# Changes to a minibinder against mRNA interferase YafQ

The target was the mRNA interferase YafQ from Polynucleobacter.

Target sequence: MLVPITSTQYGKDFKRIVQSPKFNHSEYLVVLSLLIAGKALPAKYTNHSLIGTYKDFWDCHITNDCVLIYRIIEKELYLVRIGTHSEVFKK

Starting minibinder: QKSFEPYFNGKEKGNPAAQAIELALRVAAEFQPAKENKKIKKFEEKVKKGELKGLDLEDPEAIKKLVN

The predicted pose of the binder on its target:
Amino acid sequence: MLVPITSTQYGKDFKRIVQSPKFNHSEYLVVLSLLIAGKALPAKYTNHSLIGTYKDFWDCHITNDCVLIYRIIEKELYLVRIGTHSEVFKK
Amino acid sequence: QKSFEPYFNGKEKGNPAAQAIELALRVAAEFQPAKENKKIKKFEEKVKKGELKGLDLEDPEAIKKLVN
């Protein structure tokens, strides 16, 4: 079982997206529960590793409109970003 | 940065599935405390009623029933 760790940026991201009418709270809790339990995500969440700036990070789609960026180091689950694709990857 | 170590192990050997779901609820509650604290209490009542019996964490719909 992994220990969740949130960054300041993740907190800002979450406060923003949780107010969106498109945010699906149940799907978020499913994904987070599975990650904390150290379980593989079902295919519907399209979990995949990232390259470039986010090398060694993972991207999963809680919903089509909601991306979660996370990283696992030993027994810690780092919750890095959450939001729309444009919000998470925007420059 | 905030670490969410497990808050409780229960009075007996803890249920790993229940612990994972509770931690997920507590992460959400950090940023929406009033609403999510109600969900945590609801979840704890479901655990006391034995609703995690036979829970398959690889079944998203089973998890959704417990957290709604």

All structures and effects on binding described here were computed from predicted models of the complex, not measured.

## Helix 1 and its neighbours

The first mutant was A20L+E36Q. In the binder's helix 1, A20 lay against target I36 and A37, while E36 in helix 2 hydrogen-bonded to target H25. The pair was expected to hurt binding, so the starting design remained the parent sequence. Leucine reached target M1 as well, and glutamine kept the hydrogen bond. Crowding at position 20 or the lost charge could have been responsible, but the contacts did not settle it.

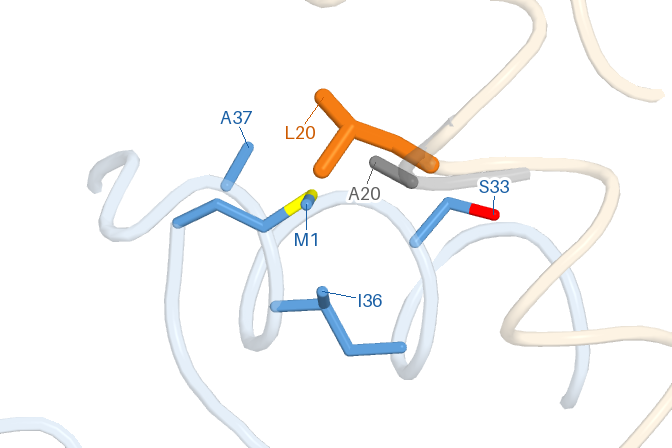
A20L beside target M1, S33, I36 and A37, with the old side chain gray, the new one orange and target residues blue. Dashes in these pictures mark polar contacts in a single prediction; some don't hold up in repeat predictions, and the text doesn't count them.

A20I+F31Y changed the same alanine together with F31, whose ring sat among target T6, Y10, G11, F14 and K15. Binding was expected to stay about the same, and neither change was kept. Isoleucine added contacts with target M1 and S33, while tyrosine preserved the ring packing and hydrogen-bonded to target T6. The two effects may have been small, or may have cancelled.

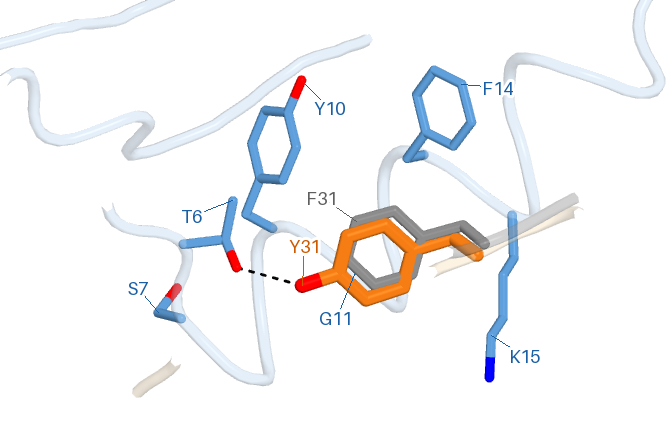
F31Y among target T6, Y10, G11, F14 and K15.

In F31Y+L57F, the same change at position 31 came with one at L57, a binder loop residue that only grazed target L34 and A37. This combination was expected to help, and it became the parent sequence. Y31 again bonded to target T6, and the larger F57 settled against target L34 and A37. A polar partner for the hydroxyl and fuller hydrophobic packing were both plausible gains, though neither change was tested alone.

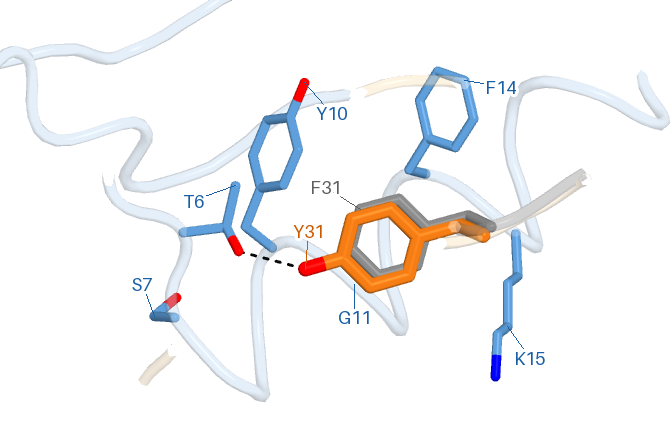
F31Y with target T6, S7, Y10, G11, F14 and K15.

A20W+V67D replaced the alanine facing target I36 and A37, and the helix 3 valine resting on target L29. It was expected to hurt badly and was dropped. The binder could no longer be placed reliably, leaving no new contacts to read. Tryptophan may have been too bulky for the site, and a carboxylate would make a poor partner for leucine.

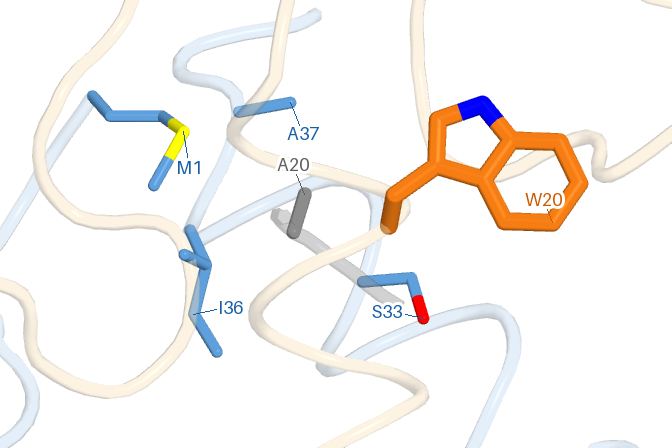
A20W laid onto the parent sequence's pose, near target M1, S33, I36 and A37.

The single change I21L altered a helix 1 residue that just brushed target S33. It was expected to hurt, so isoleucine stayed. Leucine made only glancing contact with target L29 and S33. Elsewhere some packing was gained, but binder I63 left target L34 and binder N68 lost its hydrogen bond to target S26. The different branching may have shifted how the binder's helices sat together.

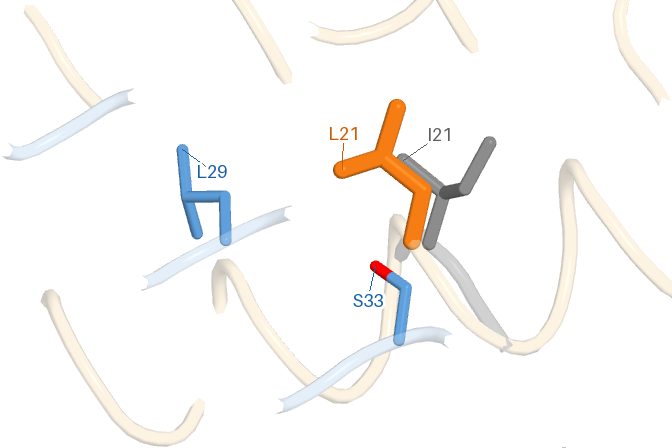
I21L near target L29 and S33.

L25F+Y31F enlarged the helix 1 leucine lying on target L29 and removed the hydroxyl that bonded to target T6. Little difference in binding was expected, and the parent sequence stood. F25 still met target L29, and F31 retained the ring contacts without the hydrogen bond. That suggested the ring mattered more than its hydroxyl, unless F25 was compensating.

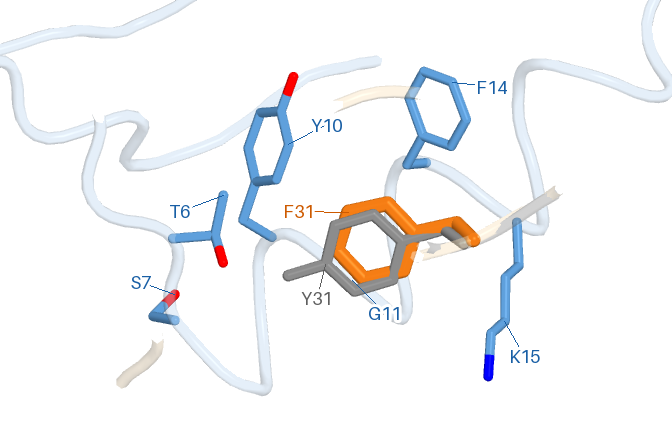
Y31F among target T6, Y10, G11, F14 and K15.

## Around the target helix from H25 to A37

P16D+I63L involved a helix 1 proline at the fringe of target M1 and a helix 3 isoleucine set against target V30 and L34. Together the changes were expected to hurt, and both were discarded. D16 stayed marginal and L63 kept the same partners, although nearby binder P60 lost contact with target V30. Leucine's shape may have nudged helix 3, or losing proline may have loosened helix 1.

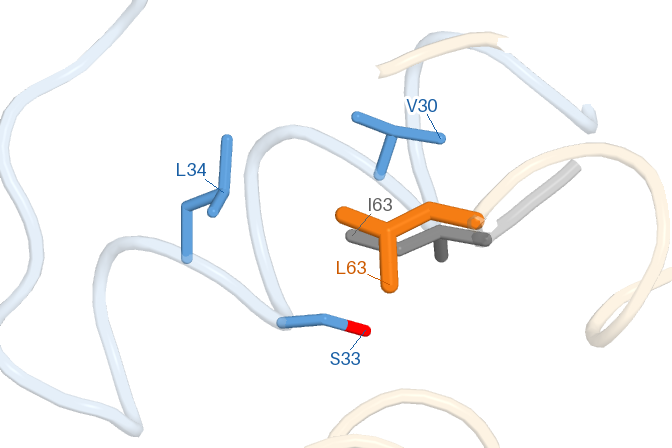
I63L against target V30, S33 and L34.

Next came E36I+F57I, replacing the glutamate bonded to target H25 and the phenylalanine lying on target L34 and A37. The mutant was expected to help and took over as the parent sequence. Binder I36 only skimmed target H25, but binder Q32 now packed against that histidine and hydrogen-bonded to it. Binder I57 and E58 both lay against target K39. The benefit may have come from this rearrangement, with Q32 assuming the glutamate's role, but it could not be assigned to either change.

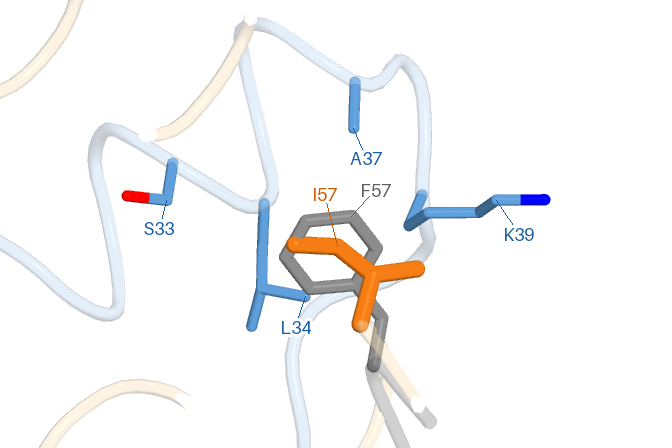
F57I with target S33, L34, A37 and K39.

L25M exchanged the helix 1 leucine on target L29 for methionine. This alone was expected to hurt severely, and leucine was retained. The prediction gave no dependable arrangement of the complex, so contacts could not explain the result. Since phenylalanine had been tolerated here alongside Y31F, the position may need a broader, less flexible side chain than methionine.

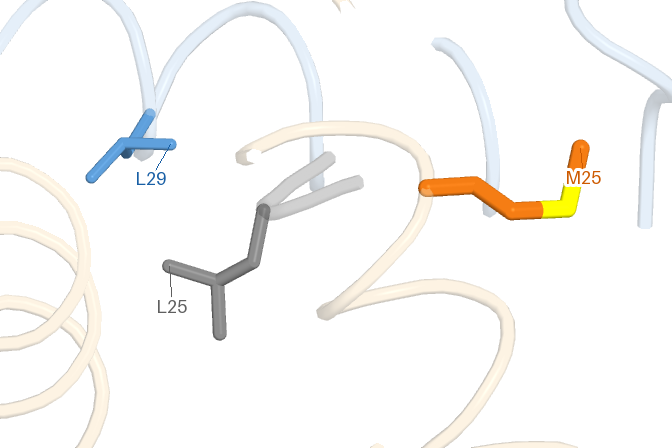
L25M laid onto the parent sequence's pose, beside target L29.

I36M put methionine in helix 2, where the binder's isoleucine scarcely reached target H25. The change was expected to help and was carried into the parent sequence. M36 packed against the histidine, and binder K64 regained packing with target E27. The longer, unbranched side chain probably spanned a gap to the imidazole ring that isoleucine had left open.

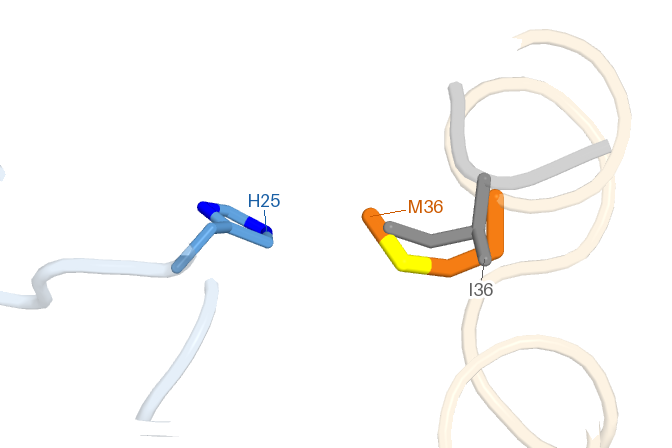
I36M beside target H25.

## The loops and the rim

E5A shortened a residue in the binder's N-terminal loop that made only passing contact with target V3. No real effect was expected, and the change was not kept. Alanine was just as peripheral, and binder K64 lost its packing with target E27 at no evident cost. The glutamate side chain apparently contributed little.

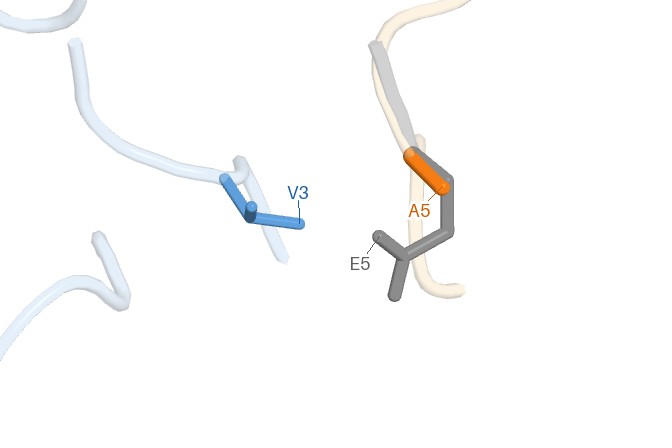
E5A near target V3.

G10P+E58D changed two binder loop residues: G10 had no lasting contact with the target, whereas E58 lay along target K39 and formed a salt bridge with it. The pair was expected neither to help nor to hurt, leaving the parent sequence in place. Proline stayed clear of the target, and the shorter aspartate hardly reached the lysine. The salt bridge seemed dispensable, as solvent-exposed ones often are.

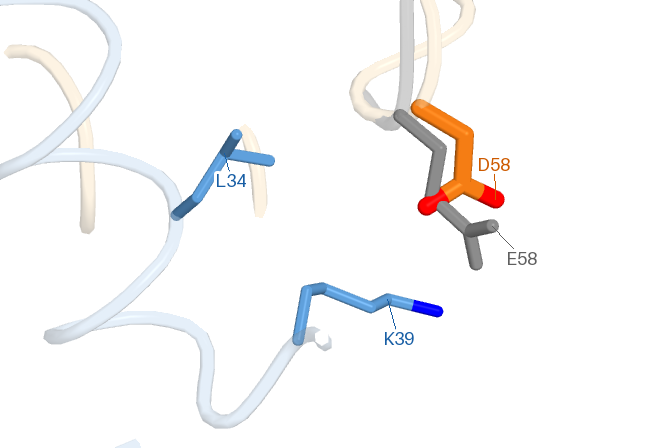
E58D near target L34 and K39.

R26Y+E58D again shortened the glutamate paired with target K39, this time alongside a helix 1 arginine that had no stable target partner. Binding was expected to be essentially unchanged, and neither change was adopted. Binder Y26 found no partner either, and D58 again only grazed the lysine, supporting the idea that this charge pair added little.

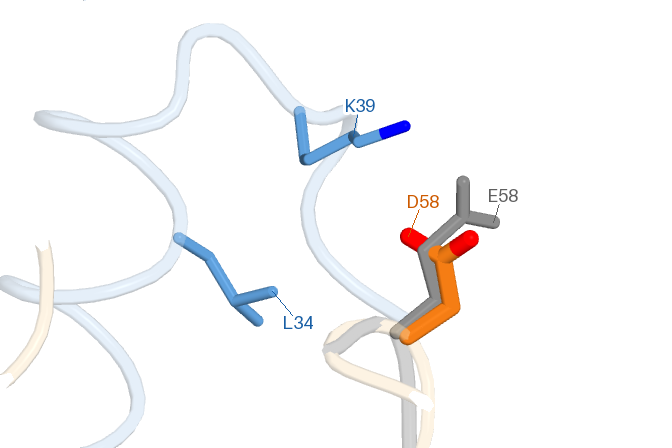
E58D with target L34 and K39 alongside.

In Q1E+E5K, the binder's first residue, which rested on target I5, became acidic, while the glutamate at the edge of target V3 became basic. The expected effect was neutral, so the parent sequence was retained. Both new side chains had the same contacts as the old ones, suggesting little sensitivity to charge at these positions.

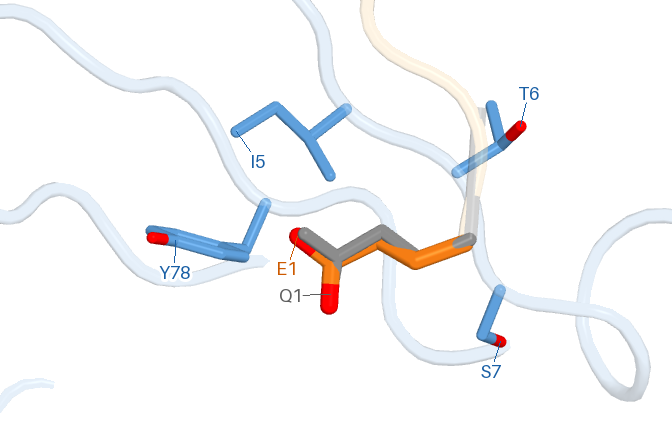
Q1E with target I5, T6, S7 and Y78.

K2F+M36Q replaced the lysine whose backbone hydrogen-bonded to that of target T6, and the methionine on target H25. The changes were expected to hurt greatly and were rejected. F2 preserved the backbone bond, but Q36 made only faint contact with target H25 and L29. Losing the methionine packing was a likely contributor, given I36M, although a cost from phenylalanine could not be excluded.

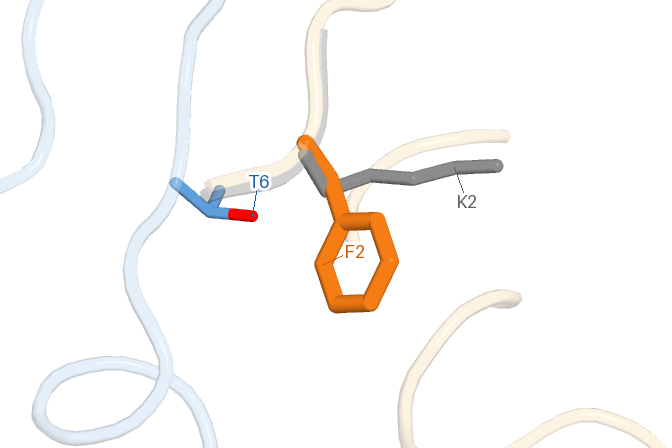
K2F beside target T6.

## The end of helix 1 and the loop by target K39

A28L+Y31F enlarged a helix 1 alanine lightly touching target F14, Y28 and L29, and removed the hydroxyl bonded to target T6. This mutant was expected to hurt and was set aside. Binder L28 packed against target F14, F23, H25, Y28 and L29, but F31 lost the hydrogen bond and its packing with target T6 and K15. Phenylalanine had kept that packing before, so the leucine may have pushed the ring out of position.

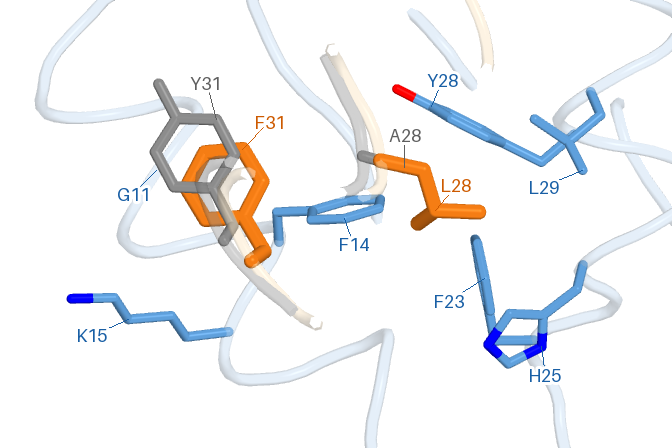
Y31F and A28L with target G11, F14, K15, F23, H25, Y28 and L29.

R26Y was then made alone, at the helix 1 arginine that lacked a steady target contact. It was expected to leave binding much as it was, and arginine stayed. Tyrosine did not engage the target either, while binder F8 gained contact with target V3 and binder P6 left target M1. Position 26 probably faced away from the interface.

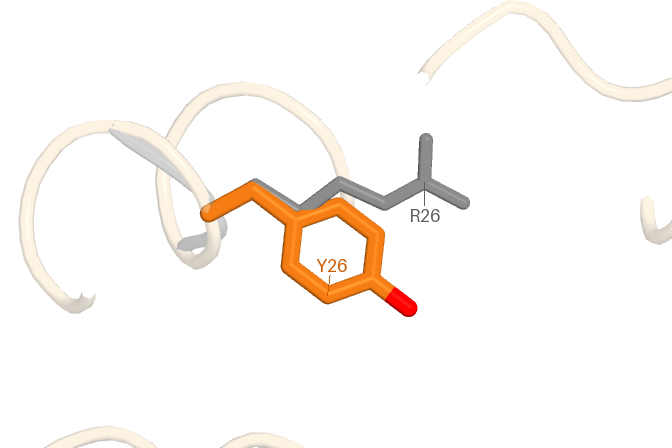
R26Y, with no target residue close enough to be drawn.

E58T removed the charge from the loop residue that packed and formed a salt bridge with target K39. No appreciable effect was expected, and the parent sequence kept its glutamate. Threonine still lay against the lysine without the salt bridge, which agreed with both E58D mutants in suggesting that the ion pair was optional.

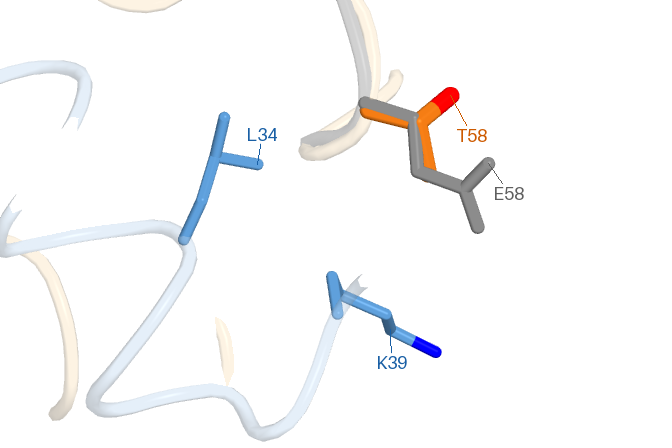
E58T near target L34 and K39.

L23M+Y31N changed the helix 1 leucine touching target P4 and I36, and the tyrosine seated among target T6, Y10, G11, F14 and K15. The pair was expected to hurt substantially and was not carried forward. Methionine kept the leucine's partners, but asparagine held only target F14 and K15, and binder Q32 and K35 lost their packing with target H25. Loss of the aromatic ring was the likelier cause, though L23M was never tested separately.

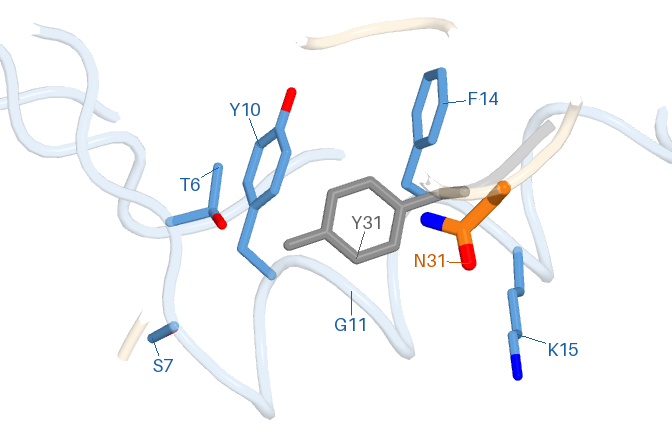
Y31N among target T6, Y10, G11, F14 and K15.

## The whole interface

The best design carried F31Y+E36M+L57I relative to the start and was predicted to bind far better, with a confidently modelled interface.

Final sequence: QKSFEPYFNGKEKGNPAAQAIELALRVAAEYQPAKMNKKIKKFEEKVKKGELKGLDIEDPEAIKKLVN

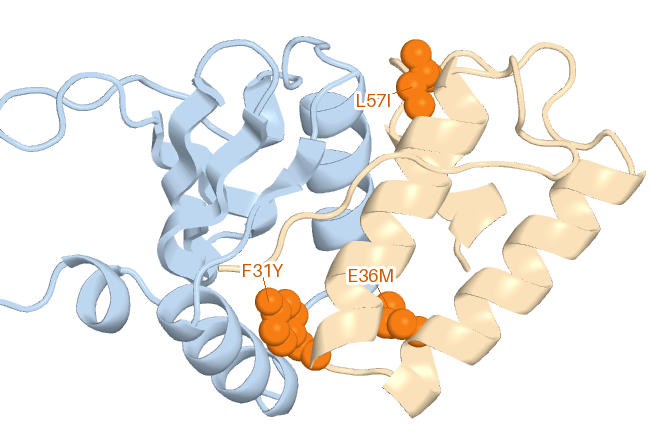
The final complex, with the target pale blue, the binder pale orange and the side chains that differ from the start as orange spheres.

The predictions favored an aromatic ring at binder position 31, lying among target T6, Y10, G11, F14 and K15. Tyrosine added a hydrogen bond to target T6, although its advantage over phenylalanine was never isolated. At binder position 36 they favored methionine against target H25, the only change expected to help when made alone, with binder Q32 supplying the hydrogen bond to that histidine.

The rest of the favored interface was largely hydrophobic. Binder L23 and V27 covered target P4, binder L25 and V67 met target L29, and binder I63 lay on target V30, S33 and L34. Binder I57 rested on target K39, while the backbones of binder K2 and F4 paired with target T6 and P4. Binder positions 1, 5, 10, 26 and 58 tolerated the replacements tried, without predicted gain.

The predictions argued most directly against methionine at binder position 25 and leucine at 21, conservative as both looked. From paired changes, and so less certainly, they also disfavored leucine or tryptophan at 20, leucine at 28 or 63, asparagine at 31, glutamine at 36 and aspartate at 67. Extra bulk often added contacts without improving predicted binding, so the favored design kept alanine at 20 and 28, where helix 1 ran close to the target, and used a long side chain where there was room to reach target H25.